The binder covers a mostly helical, largely nonpolar surface of a DUF7344 domain-containing protein from Natronoarchaeum. The sequence used may be a single domain of that protein.

Target: MRSRENYATDAVFECLAESARRAVIEVLCDRTTATLDELADAVAEQGDTRGGPADRLVPELHHRHLPKLADAGLVEYDAEGGVVEATERTRAADVVAQSVEQCSLLSPDVDATGGEPVHLD

Starting binder, 65 residues: SRAAIRRRIRRLEVLIAQLSELLRSIRRKGRELGAEEMVRPVYRMMLAHKREAIRMKREAERMLQ

Backbone model:
């Protein structure tokens, strides 16, 4: 019980539970700075999508994902200029993001009848 | 069946090894980046998964005896 509550309440850990935010961190760890449009394109390419999600990603990045990441200190977002920059915490956040992704693939099978692995997203 | 139990043990052994390697890597990267606090929650989550896998493996081993 306590392990599950600890996972859910950590601000950085919670912020990186959503895959779109993990993808943003990965891009900025690699590029250091990007425009909102560049981020949307890069995140859509990582998601292996066909034309539709990039159009939707810009509003979601602007209204939801980038503010959450900025509040956690994982990026700096100049909403007026449309520019996103890595911070001194971005590389460490990428370690967390990659670990969260690995954990979703490595959960033990707690159900003897073949239940699905535990997912963090 | 005994074959099913042996397959479960092998899966758990693979999982334990993967979690052990990842735990070591997470802790090292957290130290190198000066971010031990930031990685601690995911480290604890991974450790809990490893402990659970070990418990399940030992139970399955008892079922073979």
């Amino acid at each position: 019980m306590r392990s599950r509550e600890n996972y859910a309440t950590d601000a950085v850990f919670e912020c990186l539970a959503e895959s779109a935010r993990r993808a943003v961190i990965e891009v900025l760890c690699d590029r250091t700075t990007a425009t909102l449009d560049e981020l949307a394109d890069a995140v859509a390419e990582q998601g292996d999508t066909r034309g539709g999600p990039a159009d939707r990603l810009v509003p979601e990045l602007h209204h939801r994902h980038l503010p959450k990441l900025a509040d956690a200190g994982l990026v700096e977002y100049d909403a007026e200029g449309g520019v996103v920059e890595a911070t001194e915490r971005t590389r460490a956040a990428d370690v967390v993001a990659q670990s969260v992704e690995q954990c979703s693939l490595l959960s033990p099978d707690v159900d003897a009848t073949g239940g699905e692995p535990v997912h963090l997203d | 069946s005994r074959a099913a139990i042996r397959r479960r043990i092998r899966r758990l052994e693979v999982l334990i090894a993967q979690l052990s390697e990842l735990l070591r890597s997470i802790r090292r990267k957290g130290r190198e980046l000066g971010a031990e606090e930031m990685v601690r929650p995911v480290y604890r989550m991974m450790l809990a998964h490893k402990r659970e896998a070990i418990r399940m493996k030992r139970e399955a081993e008892r079922m073979l005896q």

The binder's first helix lies along the target from Arg91 to Pro108, and its second also reaches target Val12 and Phe13. All structures and outcomes here are computed, and none is measured experimentally. Each mutant is compared with the parent sequence, the best design up to that point.

## Mutant 1: A48L and H49I

In the binder's second helix, Ala48 has no lasting target contact, while His49 rests against target Cys103 and Pro108. The mutant is much less likely to bind, by the model. No reliable placement emerges, so its contacts are unknown. Leucine's added bulk or isoleucine's branching may fit poorly, but the effects cannot be separated.

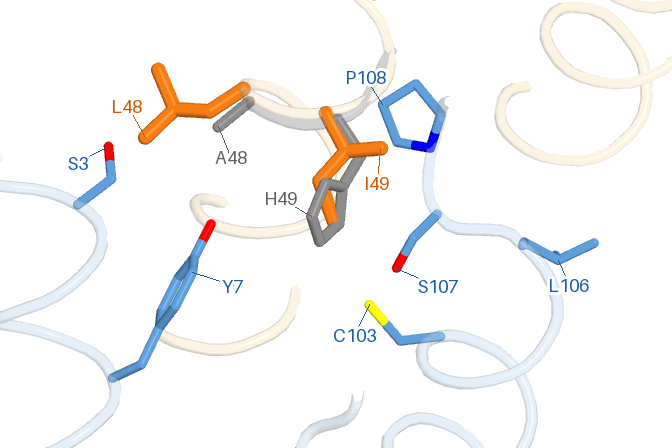
H49I and A48L are overlaid on the parent pose near target Cys103, Ser107 and Pro108, with old side chains gray, new ones orange and target residues blue. Throughout, dashed lines are the polar contacts of just the one model drawn; the description keeps to bonds found in a majority of the models.

## Mutant 2: A3E and M45E

Binder Ala3 makes no regular contact, whereas Met45, in the second helix, lies against target Phe13 and Cys103. This pair is expected to give a far weaker binder. The model cannot dock it with confidence, probably because M45E puts a charge against nonpolar side chains, although A3E is not tested alone.

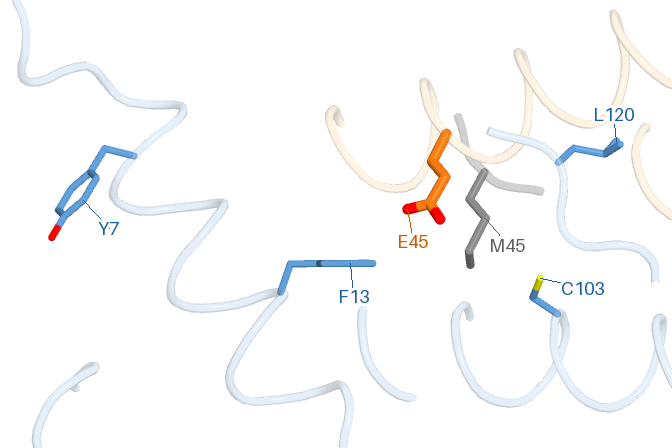
M45E is shown with target Tyr7, Phe13 and Cys103.

## Mutant 3: M38V and P41N

Met38 of the binder's second helix fills a patch formed by target Val12, Arg89, Ala92, Ala93 and Val96, and binder Pro41 meets target Phe13. By the model, binding becomes much less likely. No dependable pose remains. Valine may be too short for the patch, and asparagine may be too polar a partner for the aromatic ring.

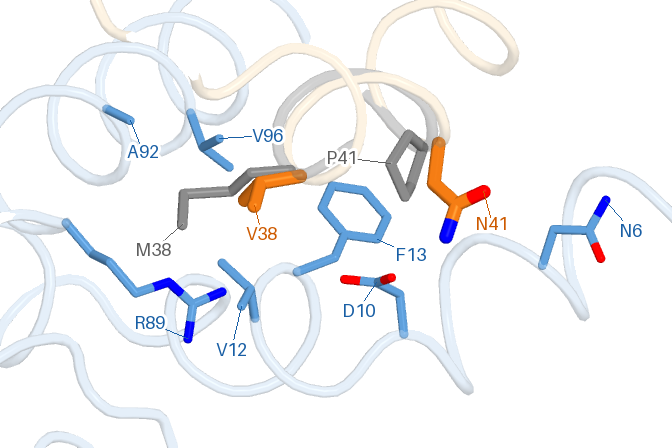
M38V and P41N are superimposed on the parent pose beside target Val12, Phe13, Arg89 and Ala92.

## Mutant 4: H49K and M56Q

Binder His49 contacts target Cys103 and Pro108, and Met56, farther along the second helix, contacts target Pro108 and Asp109. The mutant is expected to bind about as well as the parent sequence and is not retained. Lys49 still reaches target Cys103, Gln56 only grazes target Asp109 and Val110, and binder Glu37 now meets target Glu5. Lysine's flexible hydrocarbon stem may partly substitute for the histidine ring.

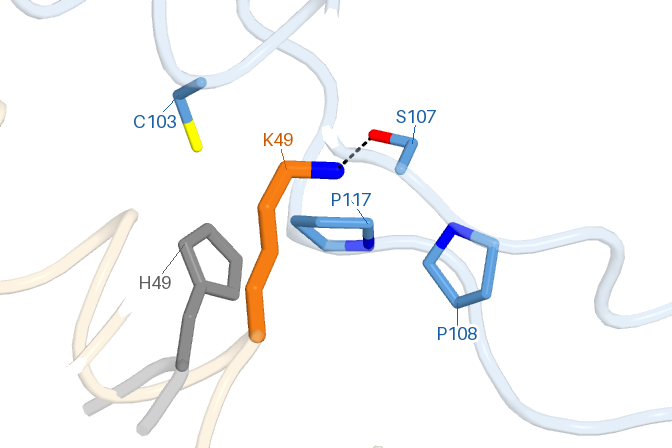
H49K appears with target Cys103, Ser107 and Pro108.

## Mutant 5: V39N and R44E

In the binder's second helix, Val39 lightly brushes target Val95 and Val96, and Arg44 has no stable contact. A much weaker binder is expected. Its position on the target is unresolved. Asparagine is a poor helix former and a polar neighbor for valines, while R44E reverses a charge on a negatively charged target's partner; either could contribute.

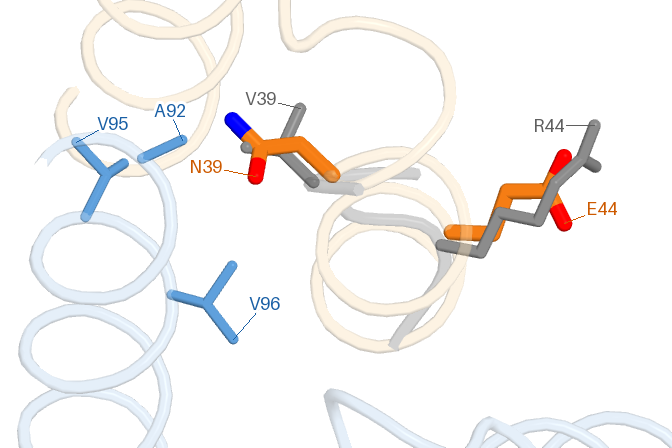
V39N and R44E are laid over the parent pose near target Ala92, Val95 and Val96.

## Mutant 6: R44Q and M46V

Binder Arg44 has no regular partner, and Met46 touches target Cys103. The mutant is expected to be a stronger binder and becomes the parent sequence. Gln44 remains free, and Val46 keeps the cysteine contact. Binder Leu22 gains target Cys103 and binder Val39 settles against target Val95, while binder Met38 loses target Val96. The smaller valine may let the helices seat more snugly, though neither replacement can be credited alone.

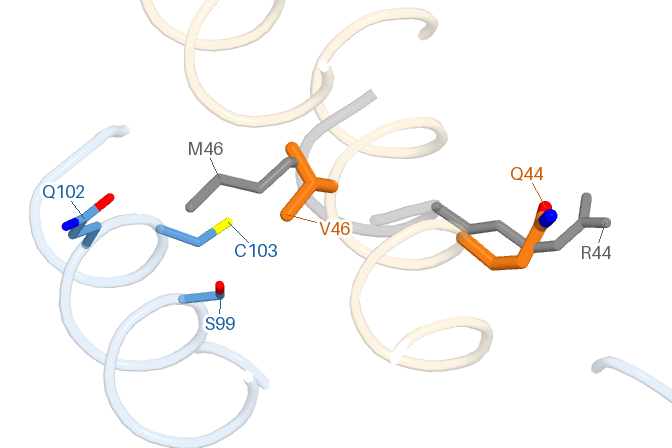
M46V and R44Q are shown with target Ser99, Gln102 and Cys103.

## Mutant 7: R11Q and M38R

Arg11, in the binder's first helix, hydrogen-bonds to the backbone of target Asp111. Binder Met38 contacts target Val12, Arg89, Ala92 and Ala93. The model rates this mutant far less likely to bind and finds no convincing pose. Arginine at 38 would bring positive charge into a mostly nonpolar patch beside target Arg89, and losing the Arg11 bond may add to the cost.

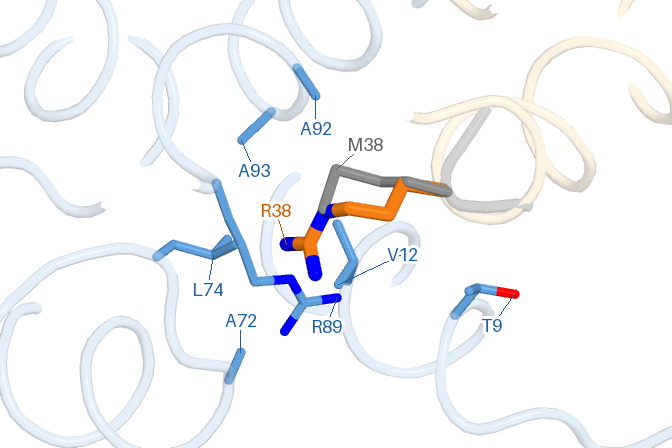
M38R is overlaid on the parent pose among target Val12, Leu74, Arg89, Ala92 and Ala93.

## Mutant 8: I26H and M45P

Ile26, in the binder's first helix, sits against target Ser99, and binder Met45 against target Phe13 and Cys103. These replacements are expected to weaken binding greatly. The complex has no trustworthy geometry. Proline probably disrupts the second helix and, like glutamate, removes methionine's long nonpolar surface. Histidine may also fit poorly.

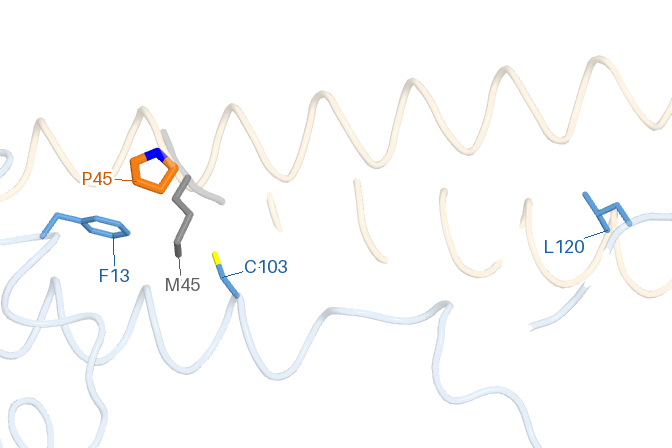
M45P is drawn with target Phe13, Cys103 and Leu120.

## Mutant 9: L33D and E52L

Leu33, late in the binder's first helix, covers target Arg91 and Ala92. Glu52, in the second, has no persistent contact in this parent sequence. Binding is much less likely, by the model, which leaves the placement uncertain. Despite the nearby arginine, a short, charged aspartate may be unable to replace leucine's nonpolar contact. The role of E52L is unknown.

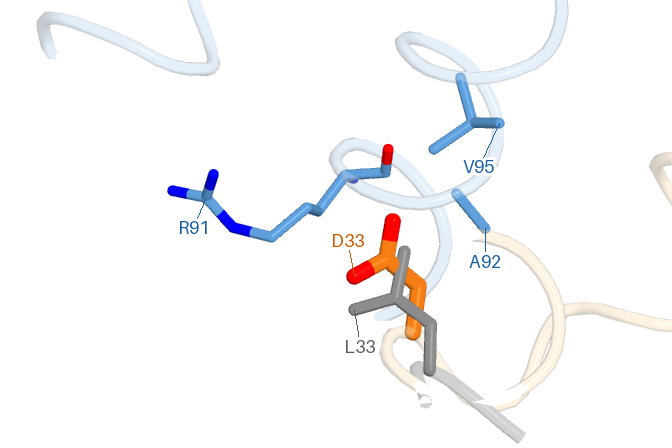
L33D is superimposed on the parent pose next to target Arg91, Ala92 and Val95.

## Mutant 10: L12V and V39P

Binder Leu12, in the first helix, skims target Pro108 and Val110, and binder Val39 leans on target Val95. The result is expected to be a far weaker binder. No reliable complex is obtained. Proline lacks a backbone NH and may distort the helix beside binder Met38, a likelier cause than shortening the peripheral leucine.

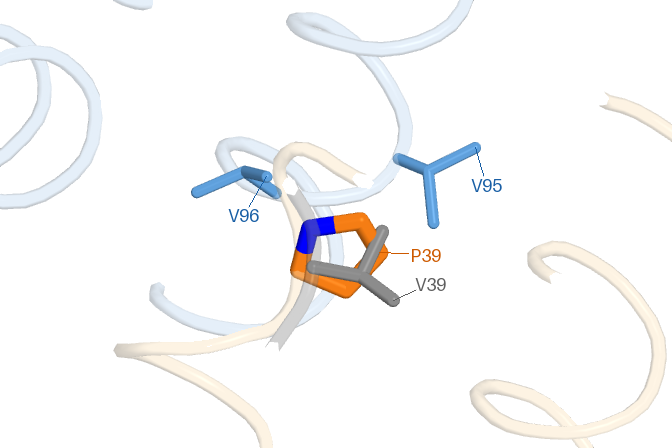
V39P is laid over the parent pose near target Val95 and Val96.

## Mutant 11: L15Y and M56V

Leu15, in the binder's first helix, contacts target Leu106 and Pro108, and binder Met56 also touches that proline. Expected binding is essentially unchanged, so the parent sequence stays. Tyr15 keeps both contacts and adds target Ser107, while Val56 has no lasting partner. This edge of the site appears to have room for a ring, although a gain and a loss could be cancelling.

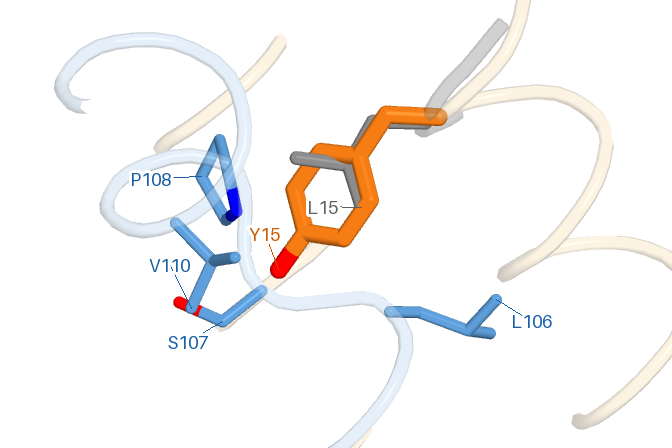
L15Y is shown with target Leu106, Ser107 and Pro108.

## Mutant 12: R8K and L15S

In the binder's first helix, Arg8 forms a salt bridge with target Asp109, and Leu15 lies against target Leu106 and Pro108. By the model, this mutant is about as likely to bind as the parent sequence, and it is set aside. Lys8 preserves the bridge and touches target Val118, while Ser15 hydrogen-bonds to the backbone of target Leu106. These contacts may offset the lost leucine.

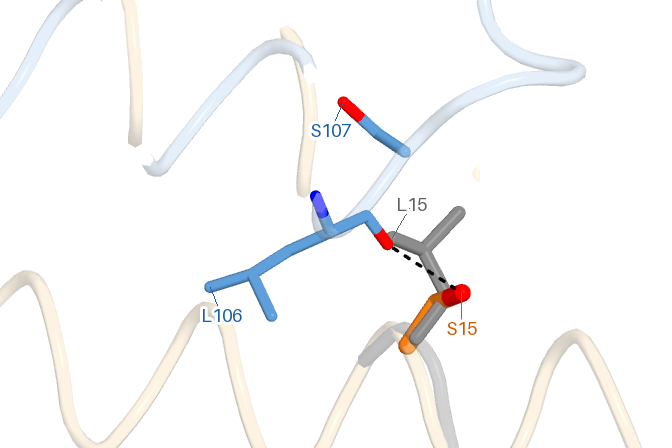
L15S appears with target Leu106 and Ser107, the parent binder overlaid on the new pose.

## Mutant 13: L15Q and L33W

Binder Leu15 adjoins target Leu106 and Pro108, and binder Leu33 adjoins target Arg91 and Ala92. The mutant is expected to be a weaker binder. Gln15 trades its nonpolar contacts for a hydrogen bond to target Asp109, and Trp33 retains only target Arg91. Binder Val42 gains target Val100, but binder Glu37 approaches the like-charged target Glu5. Since position 15 accepts tyrosine and serine in other mutants, the bulky tryptophan is the likelier cause.

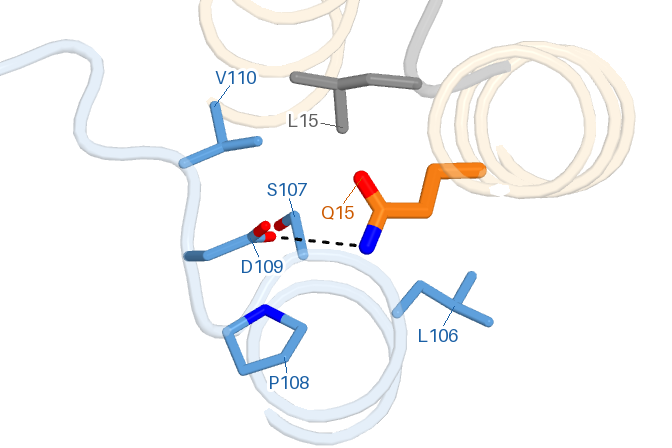
L15Q is drawn with target Leu106, Pro108 and Asp109.

## Mutant 14: L12K and M56Q

Binder Leu12 makes only glancing contact with target Pro108 and Val110, and binder Met56 rests on that proline. This mutant is more likely to bind, by the model, and becomes the parent sequence. Neither new residue holds a regular contact, but the pose shifts: binder His49 hydrogen-bonds to target Ser107, and binder Glu37 meets target Glu5. Polar residues at the rim may permit better seating. M56Q brought no gain alongside H49K, so its own contribution is unclear.

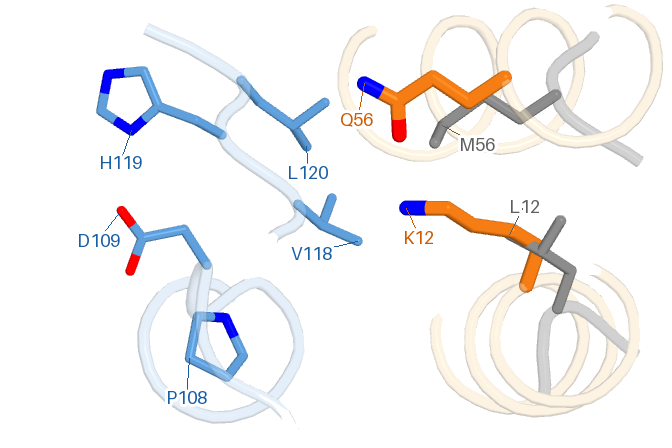
M56Q and L12K are shown near target Pro108, Asp109 and Val118.

## Mutant 15: R11K and M38E

Binder Arg11 now has no stable partner, while Met38 still lies among target Val12, Arg89, Ala92 and Ala93. The expectation is a much weaker binder, and no credible pose is found. R11K is conservative, which points toward M38E. Together with the valine and arginine mutants, this suggests that the patch needs a long, uncharged side chain.

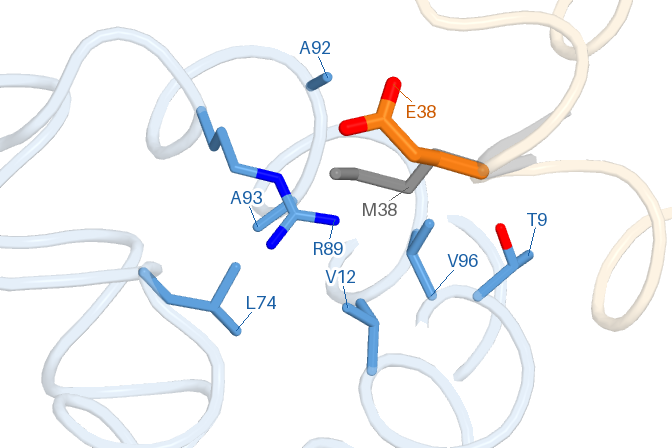
M38E is overlaid on the parent pose among target Val12, Arg89, Ala92 and Ala93.

## Mutant 16: L22T and R40Q

Leu22, in the binder's first helix, spans target Ser99, Gln102 and Cys103, while binder Arg40 has no lasting contact. The model finds the mutant less likely to bind. Thr22 only brushes target Gln102 and Leu106, Gln40 stays free, and the pose moves, separating binder Glu37 from target Glu5. Threonine is probably too short to fill leucine's place.

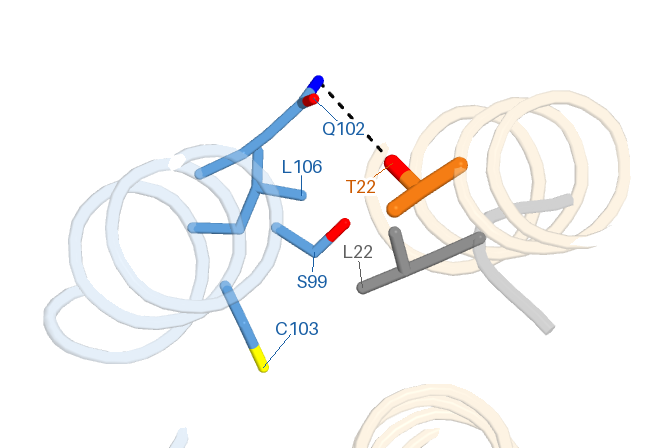
L22T is shown with target Ser99, Gln102, Cys103 and Leu106.

## What the predictions favor

The best design is mutant 14, which carries L12K, R44Q, M46V and M56Q. Its modelled interface is confident, and it is expected to be a much stronger binder than the starting design.

Final binder: SRAAIRRRIRRKEVLIAQLSELLRSIRRKGRELGAEEMVRPVYQMVLAHKREAIRQKREAERMLQ

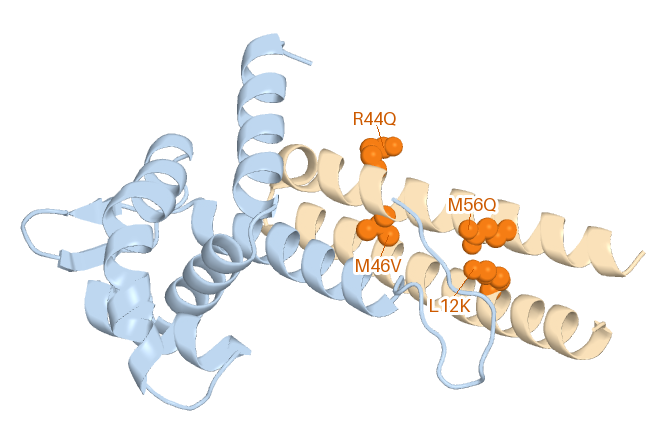
The final complex shows the target in pale blue and the binder in pale orange, with side chains that differ from the start as orange spheres.

The predictions favor a nonpolar core, although paired replacements make each position's role an inference. Long, uncharged side chains suit binder position 38, against target Val12, Ala92 and Ala93, and position 45, against target Phe13, Val100 and Cys103. Leucine suits binder positions 22 and 33, and compact valine suits 39 and 46. Binder Ile26, Pro41 and Val42 complete the core, while His49 offers a hydrogen bond to target Ser107.

The rim near target Pro108 is more permissive, accepting polar residues at binder positions 12 and 56 and varied sizes at 15. The predictions argue against charges at binder positions 33, 38 and 45, shorter side chains at 22 and 38, tryptophan at 33, and new prolines in the second helix.